# Substitutions in a minibinder against a Streptomyces MarR family regulator

The target is a MarR family transcriptional regulator from Streptomyces.

Target sequence: MPSPSPYPELETLQQRISKLPHLKQNVVMTYAILGGLEHSVERTAADLAELIGVPAPHFSRARRELADAGWLEHTHSEGQVKFYRLGDTATGRKIVVPLRTRPTA

Starting binder sequence: MNVPEAKRLILRARRKGLEAAAEEDFEEVERALRTLSDIFAYLLRQFEATDDERRIKAYLRMMLLAFEAAKEVLEEGERRAEEARRRRGQ

Predicted complex (target, then binder):
Amino acid sequence: MPSPSPYPELETLQQRISKLPHLKQNVVMTYAILGGLEHSVERTAADLAELIGVPAPHFSRARRELADAGWLEHTHSEGQVKFYRLGDTATGRKIVVPLRTRPTA
Amino acid sequence: MNVPEAKRLILRARRKGLEAAAEEDFEEVERALRTLSDIFAYLLRQFEATDDERRIKAYLRMMLLAFEAAKEVLEEGERRAEEARRRRGQ
């Protein structure tokens, strides 16, 4: 039997994104397929929207909401163009932060 | 396999997986998921092997379709398996 996935990180990501709306799931998966777990994805919002076949305003809104929620992380800009990778929510690192407690002070 | 063939195979595997879940044939659900995983892996290899922007676009869209299909089949299979376990746990 072949492996369930040749990319175990993608399989784990699939589990984490299951509660997101469909468009947001596809946006996160697009970043993952383009290497966003390992590095910045060097494509503009317009390019990515065209690649996945959605209107650019819908893509841009979804990307902003995903970034606000930690699924994407802004890495750098070239002029007005922003580039992103997958963020802590997507990789699971954010889970550790809620376990640290400030109320115990 | 070419892009239209990949689309056809993805949709067929999705249909078979959903039908199998409805029949509570969980071995067949698993086979459908394995087929979708294999198609995804093939598409990823083709995507990684090309610099042609038109092919990159086509392979990416098919990988997203396969991902969506696998998710649908998995979710329905898990839902039906849980229902079956509750009946048997009686």
């Amino acid at each position: 039997m072949p492996s369930p996935s040749p990319y175990p990180e993608l399989e784990t990501l699939q589990q984490r994104i299951s509660k997101l709306p469909h468009l947001k799931q596809n946006v996160v998966m697009t970043y993952a397929i383009l290497g966003g777990l390992e590095h910045s994805v060097e494509r503009t919002a317009a390019d990515l929207a065209e690649l996945i076949g959605v209107p650019a305003p819908h893509f841009s809104r979804a990307r902003r909401e995903l970034a606000d929620a930690g699924w994407l992380e802004h890495t750098h800009s070239e002029g007005q163009v922003k580039f992103y990778r997958l963020g802590d929510t997507a990789t699971g690192r954010k889970i550790v932060v809620p376990l640290r407690t400030r109320p115990t002070a | 396999m070419n892009v239209p063939e990949a689309k056809r195979l993805i949709l067929r595997a999705r249909r078979k997986g959903l039908e199998a879940a409805a029949e509570e044939d969980f071995e067949e659900v698993e086979r459908a998921l394995r087929t979708l995983s294999d198609i995804f892996a093939y598409l990823l290899r083709q995507f990684e092997a090309t610099d042609d922007e038109r092919r990159i676009k086509a392979y990416l869209r098919m990988m997203l379709l396969a991902f969506e299909a696998a998710k649908e089949v998995l979710e329905e299979g898990e839902r039906r398996a849980e229902e079956a376990r509750r009946r048997r746990g009686q």

All structures and effects on binding described here are computed predictions, not measurements.

## Binder helices 2 and 3

Problem 1. Are the binder substitutions L44→F and R61→E, made together, bad news for predicted binding?

Solution. Yes, the variant ranks below the starting design. Originally, L44 in binder helix 2 rests against target Y7, and R61 in helix 3 hydrogen-bonds to the backbone of target E50 and L51. The variant has no reliable bound model, so its contacts are unknown. Glutamate cannot donate arginine's hydrogen bonds and may be repelled by target E50, but its effect cannot be separated from that of the bulkier F44.

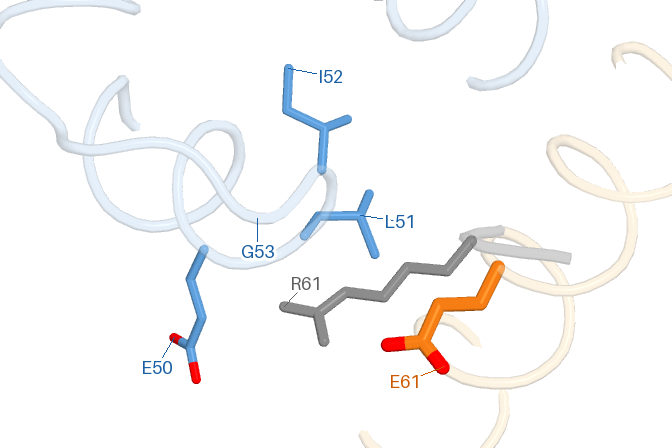
Binder R61→E beside target E50, L51, I52 and G53, with the old side chain in gray, the new one in orange and target residues in blue. Dashes in these pictures mark polar contacts in a single prediction; the text goes by what most predictions agree on, which may be fewer bonds.

Problem 2. Does the E48→V variant retain less predicted affinity than the best design so far, which is still the start?

Solution. Yes, it retains less. Binder E48, in helix 2, has no lasting contact with the target, and the variant cannot be placed with confidence, so contacts do not explain the loss. One possibility is that valine, whose branched side chain suits helices poorly, unsettles helix 2.

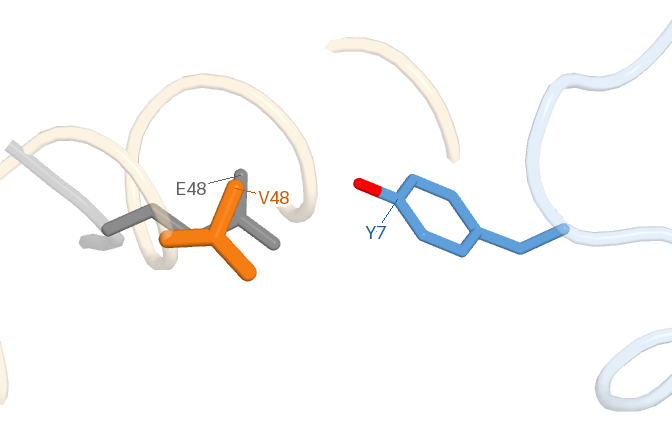
Binder E48→V, shown with target Y7.

Problem 3. Does the L64→K variant gain or lose predicted affinity compared with the starting design?

Solution. It loses affinity in the prediction. Binder L64, in helix 3, lies against target I52, while the lysine variant yields no dependable complex. A likely reason is the cost of drawing a charged group out of water and setting it beside a nonpolar side chain.

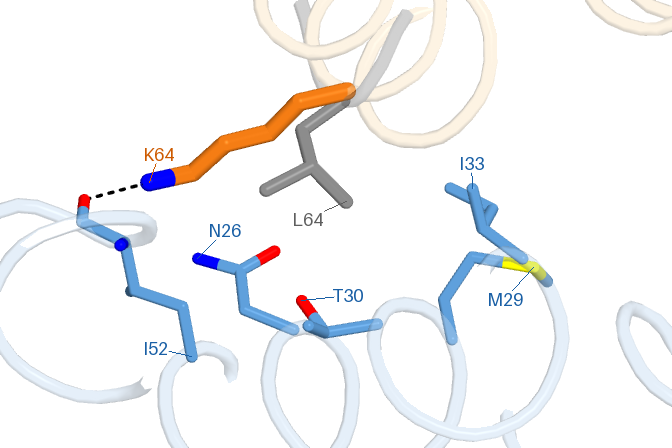
Binder L64→K among target N26, M29, T30, I33 and I52.

Problem 4. Is D38→N bad news for the modelled binding?

Solution. No, it is neither good nor bad, and the starting design stays in place. Neither aspartate nor asparagine at this position in binder helix 2 keeps a contact with the target, which probably explains why removing the charge matters so little.

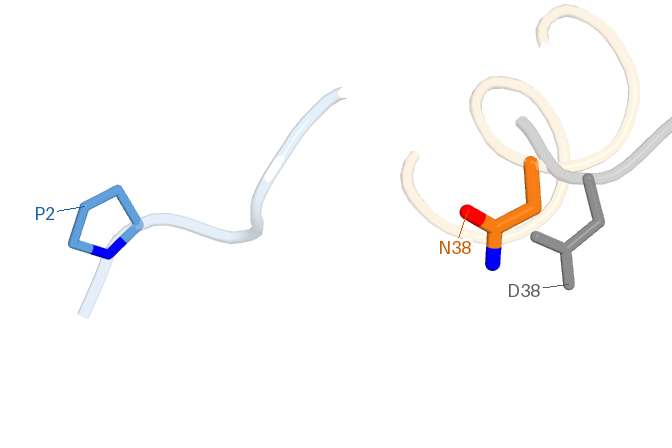
Binder D38→N, shown with target P2.

Problem 5. Is the L44→V variant expected to retain less affinity than the starting design?

Solution. Yes, it is expected to retain less. Binder L44 meets target Y7, but where V44 would sit is uncertain. Valine is shorter and less suited to a helix, so it may fail to reach the ring. The larger phenylalanine also appeared in a losing variant, although with a second substitution, which suggests that being hydrophobic is not enough here.

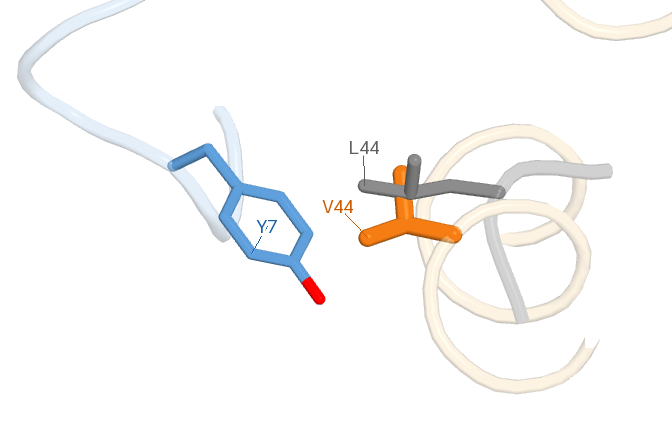
Binder L44→V beside target Y7.

Problem 6. Does a variant with E48→D and F67→Y gain or lose predicted affinity against the best design so far?

Solution. It loses, and no trustworthy bound arrangement emerges. In the starting design, binder F67 in helix 3 nestles against target Q14, I17 and M29. Tyrosine adds a hydroxyl that may be hard to bury there. However, aspartate, like valine, is a poorer helix former than glutamate, so binder position 48 could also be responsible despite having no regular target partner.

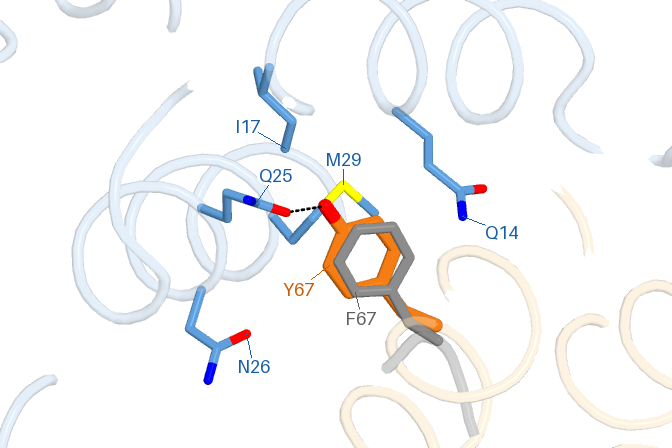
Binder F67→Y among target Q14, I17, Q25, N26 and M29.

Problem 7. Do E30→V and L60→R together spell bad news for predicted binding?

Solution. Yes, the variant falls below the start. Binder L60, in helix 3, fits against the nonpolar patch of target I33, L51 and I52, whereas binder E30, in helix 2, has no stable partner in that design. Arginine plausibly brings too much length and charge to the patch. This remains an inference, since the substitutions come together and the variant's placement is unreliable.

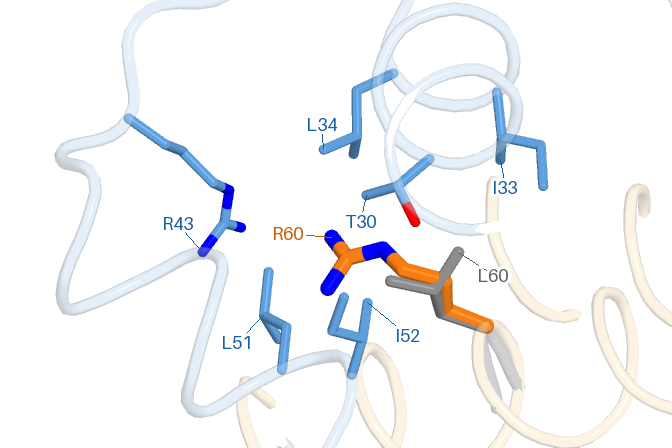
Binder L60→R, with the variant overlaid on the earlier design's pose, among target T30, I33, L34, R43, L51 and I52.

Problem 8. Does the variant with A41→E and K57→N retain less computed affinity than the starting design?

Solution. Yes, it retains less. Binder A41, in helix 2, only grazes target P6, and binder K57, in helix 3, forms a salt bridge with target E50. The variant's own contacts cannot be read with confidence. Neutral asparagine cannot keep the salt bridge, and glutamate puts bulk and charge where only a methyl group stood, so either could contribute.

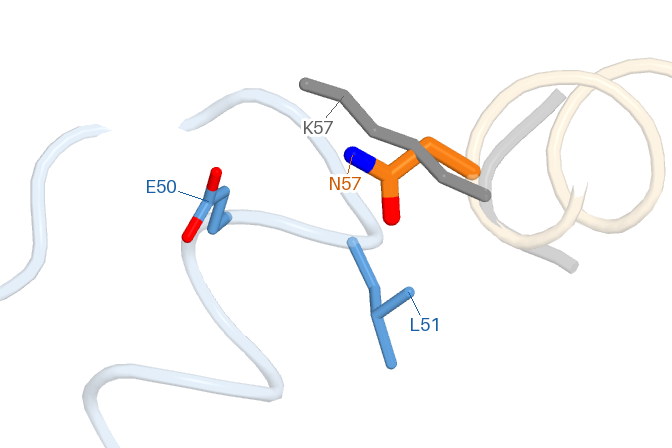
Binder K57→N beside target E50 and L51.

## Around target H22 and N26

Problem 9. Does the E68→H variant gain or lose predicted affinity compared with the starting design?

Solution. It gains by a large margin and becomes the best design so far, so H68 is carried forward. Binder E68, in helix 3, leans on target H22 and hydrogen-bonds to target N26. Histidine preserves these interactions and also lies against target Q25. Its flat ring probably covers this polar surface better, without the cost of partly burying a negative charge. The improvement comes even though binder L64 loses touch with target I52.

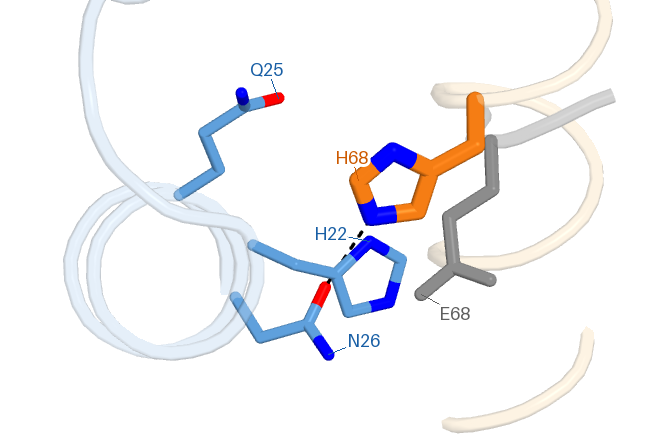
Binder E68→H beside target H22, Q25 and N26.

## Around target I33 and the stretch from R43 to I52

Problem 10. Is adding Y42→W and F47→L to the H68 design bad news for predicted binding?

Solution. No, it is good news, and both helix 2 substitutions join the best design so far. Binder position 42 makes no persistent target contact with either ring. Binder F47 presses against target I33 and L34, which L47 only brushes, yet binder L60 and L64 both regain contact with target I52. A smaller residue at 47 may let helix 3 settle closer, or tryptophan may help the binder's own fold. Neither substitution is tested alone.

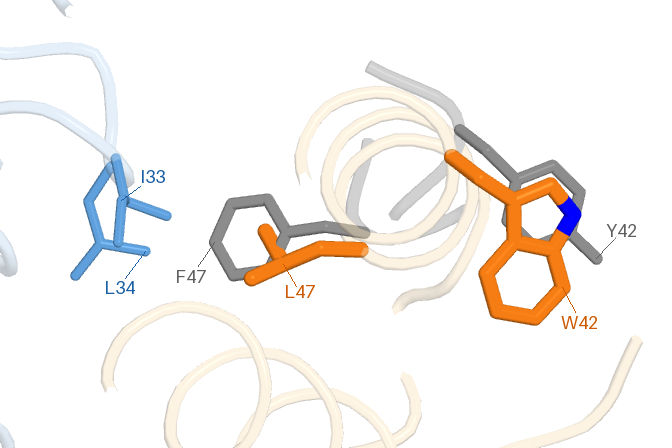
Binder F47→L and Y42→W, shown with target I33 and L34.

Problem 11. Does the R61→Y variant retain less predicted affinity than the best design so far?

Solution. Yes, it retains less, so R61 stays. Tyrosine trades arginine's hydrogen bonds to the backbone of target E50 and L51 for packing against target I52. The binder also shifts: its F40 leaves target L10, and its A41 and L44 leave target Y7. Arginine's grip on the backbone thus seems to help orient the whole binder, which also fits the loss seen with the pair containing R61→E.

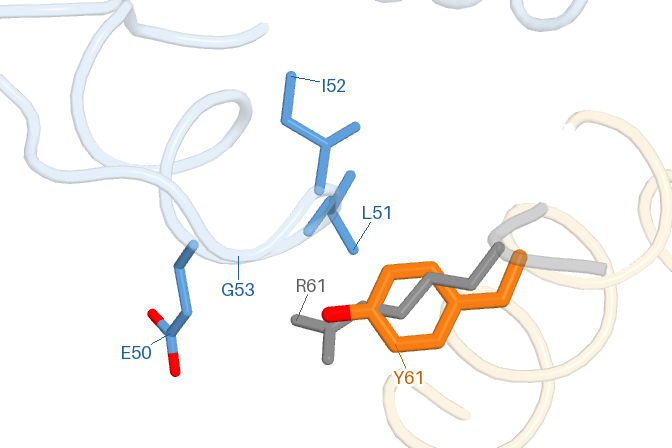
Binder R61→Y beside target E50, L51, I52 and G53.

Problem 12. Do V29→E and K57→H together raise or lower predicted affinity relative to the best design so far?

Solution. They lower it sharply, and neither is kept. Binder K57 pairs with the charge of target E50 and lies along target L51. Histidine, shorter and mostly neutral, keeps only the L51 contact, and binder L60 and L64 come away from target I52. Both variants that replace K57 fare worse, which points to the salt bridge, but neither isolates it. Binder position 29, in helix 2, has no regular target contact before or after, though glutamate there could disturb the fold.

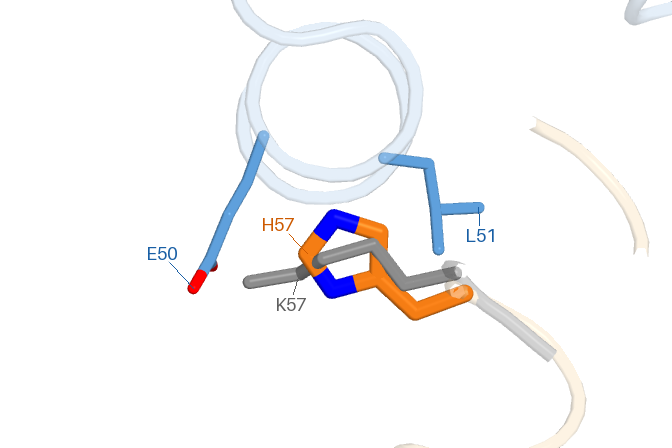
Binder K57→H beside target E50 and L51.

Problem 13. Is the combination of F40→R and E53→Y bad news for modelled binding?

Solution. Yes, it ranks lower and is set aside. Binder F40, in helix 2, sits against target L10, M29 and I33, whereas R40 forms a salt bridge with target E11. In helix 3, binder E53 has a salt bridge with target R43, whereas Y53 hydrogen-bonds to target D47 and touches target L51. Binder F67 also moves from target I17 to L10. The new interactions apparently do not repay the lost ones, though each substitution's share is unknown.

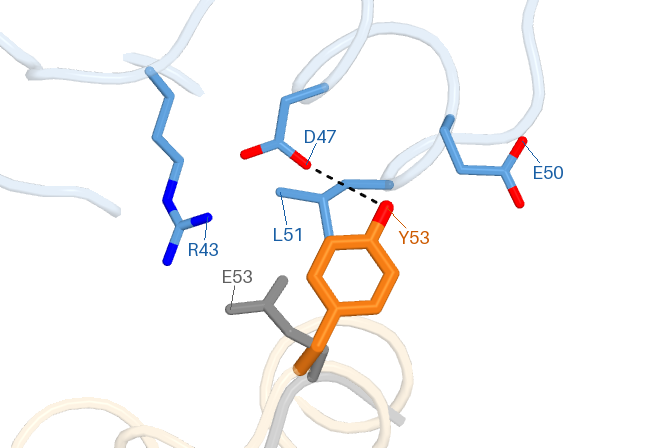
Binder E53→Y among target R43, D47, E50 and L51.

## Binder helix 3 from position 67 onward

Problem 14. Does the variant with A70→H and K71→T retain less predicted affinity than the best design so far?

Solution. No, it holds more, and both substitutions are carried forward. Binder A70 scarcely reaches target Q14, and binder K71 lies across target S18 and Q25. Afterwards, H70 and T71 each hydrogen-bond to target Q14. A glutamine amide can both donate and accept hydrogen bonds, so these polar neighbors plausibly suit it well. The credit belongs to the pair.

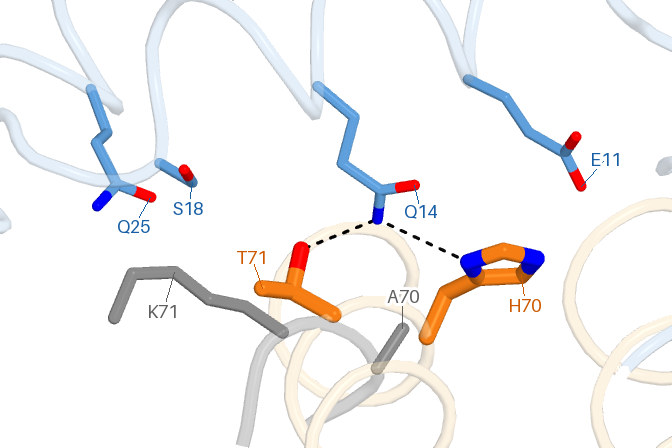
Binder K71→T and A70→H, shown with target E11, Q14, S18 and Q25.

Problem 15. Does the R85→I variant gain or lose affinity in the model, compared with the best design so far?

Solution. Neither; predicted affinity is about the same, and R85 stays. This position, near the end of binder helix 3, engages the target steadily with neither side chain. That is probably why so large a change in chemistry has so little effect.

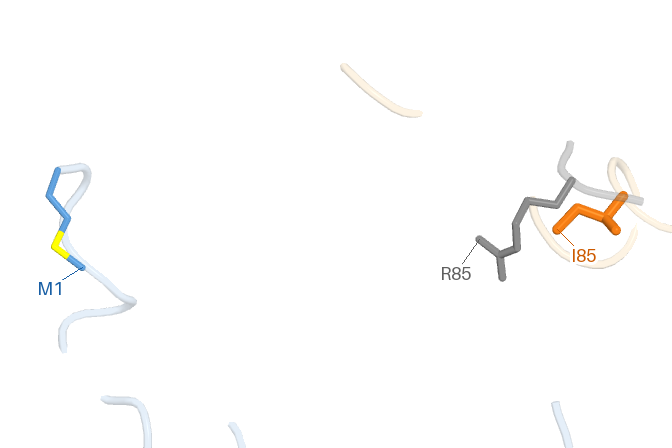
Binder R85→I, shown with target M1.

Problem 16. Are F67→R and H68→E together bad news for predicted binding?

Solution. Yes, they are, and neither is adopted. Binder R67 keeps phenylalanine's contacts with target Q14 and M29 and adds hydrogen bonds to target Q25 and N26, but gives up target I17. Binder E68 touches target H22 and hydrogen-bonds to it and to target N26, but lacks histidine's packing against target Q25. Binder F40 also loses target M29. The added hydrogen bonds, which must compete with water, seem not to offset the lost packing. Since glutamate at 68 fared much worse than histidine earlier, its return may account for the decline, leaving the effect of R67 uncertain.

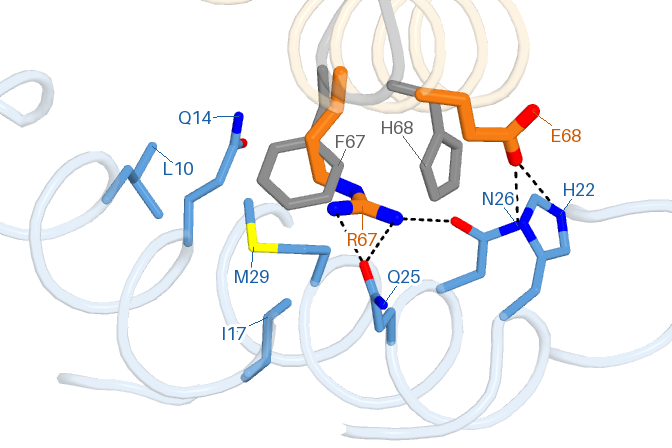
Binder F67→R and H68→E among target L10, Q14, I17, H22, Q25, N26 and M29.

## The whole interface

The best design overall carries Y42→W, F47→L, E68→H, A70→H and K71→T. It is predicted to bind far better than the start, and its interface is modelled with confidence.

Final binder sequence: MNVPEAKRLILRARRKGLEAAAEEDFEEVERALRTLSDIFAWLLRQLEATDDERRIKAYLRMMLLAFHAHTEVLEEGERRAEEARRRRGQ

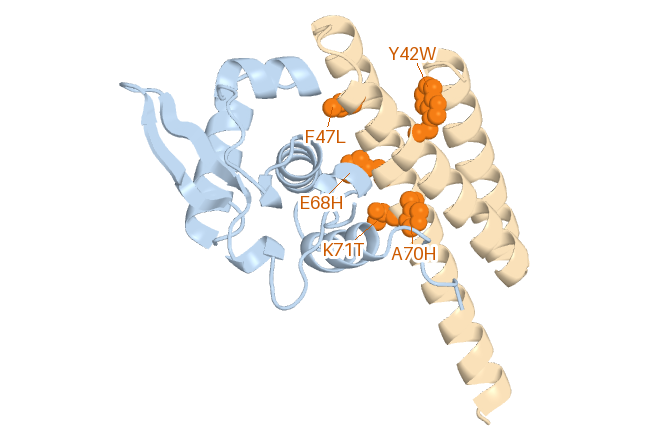
The final complex, with the target in pale blue, the binder in pale orange and the side chains that differ from the start as orange spheres.

The predictions favor a nonpolar center. Binder F40 covers target L10, M29 and I33, and binder F67 meets target Q14, I17 and M29. Binder L60, M63 and L64 spread over the surface around target I33 and I52, while the small binder A41 rests on target Y7.

Around this center, they favor matched polar groups. On one side, binder E53 and K57 pair with the opposite charges of target R43 and E50, and binder R61 donates hydrogen bonds to the target backbone. On the other, histidine at binder position 68, the only substitution shown to help on its own, fits target H22, Q25 and N26, while binder H70 and T71 hydrogen-bond to target Q14. Binder E30 adds a hydrogen bond to target S3, and leucine at binder position 47 is favored together with tryptophan at 42.

The clearest things to avoid in the binder are lysine at 64, tyrosine at 61 and valine at 44 or 48. Paired substitutions suggest, less firmly, keeping charge out of positions 40 and 60 and preserving the lysine at 57. Binder positions 38 and 85 tolerate the substitutions tried, with no predicted benefit.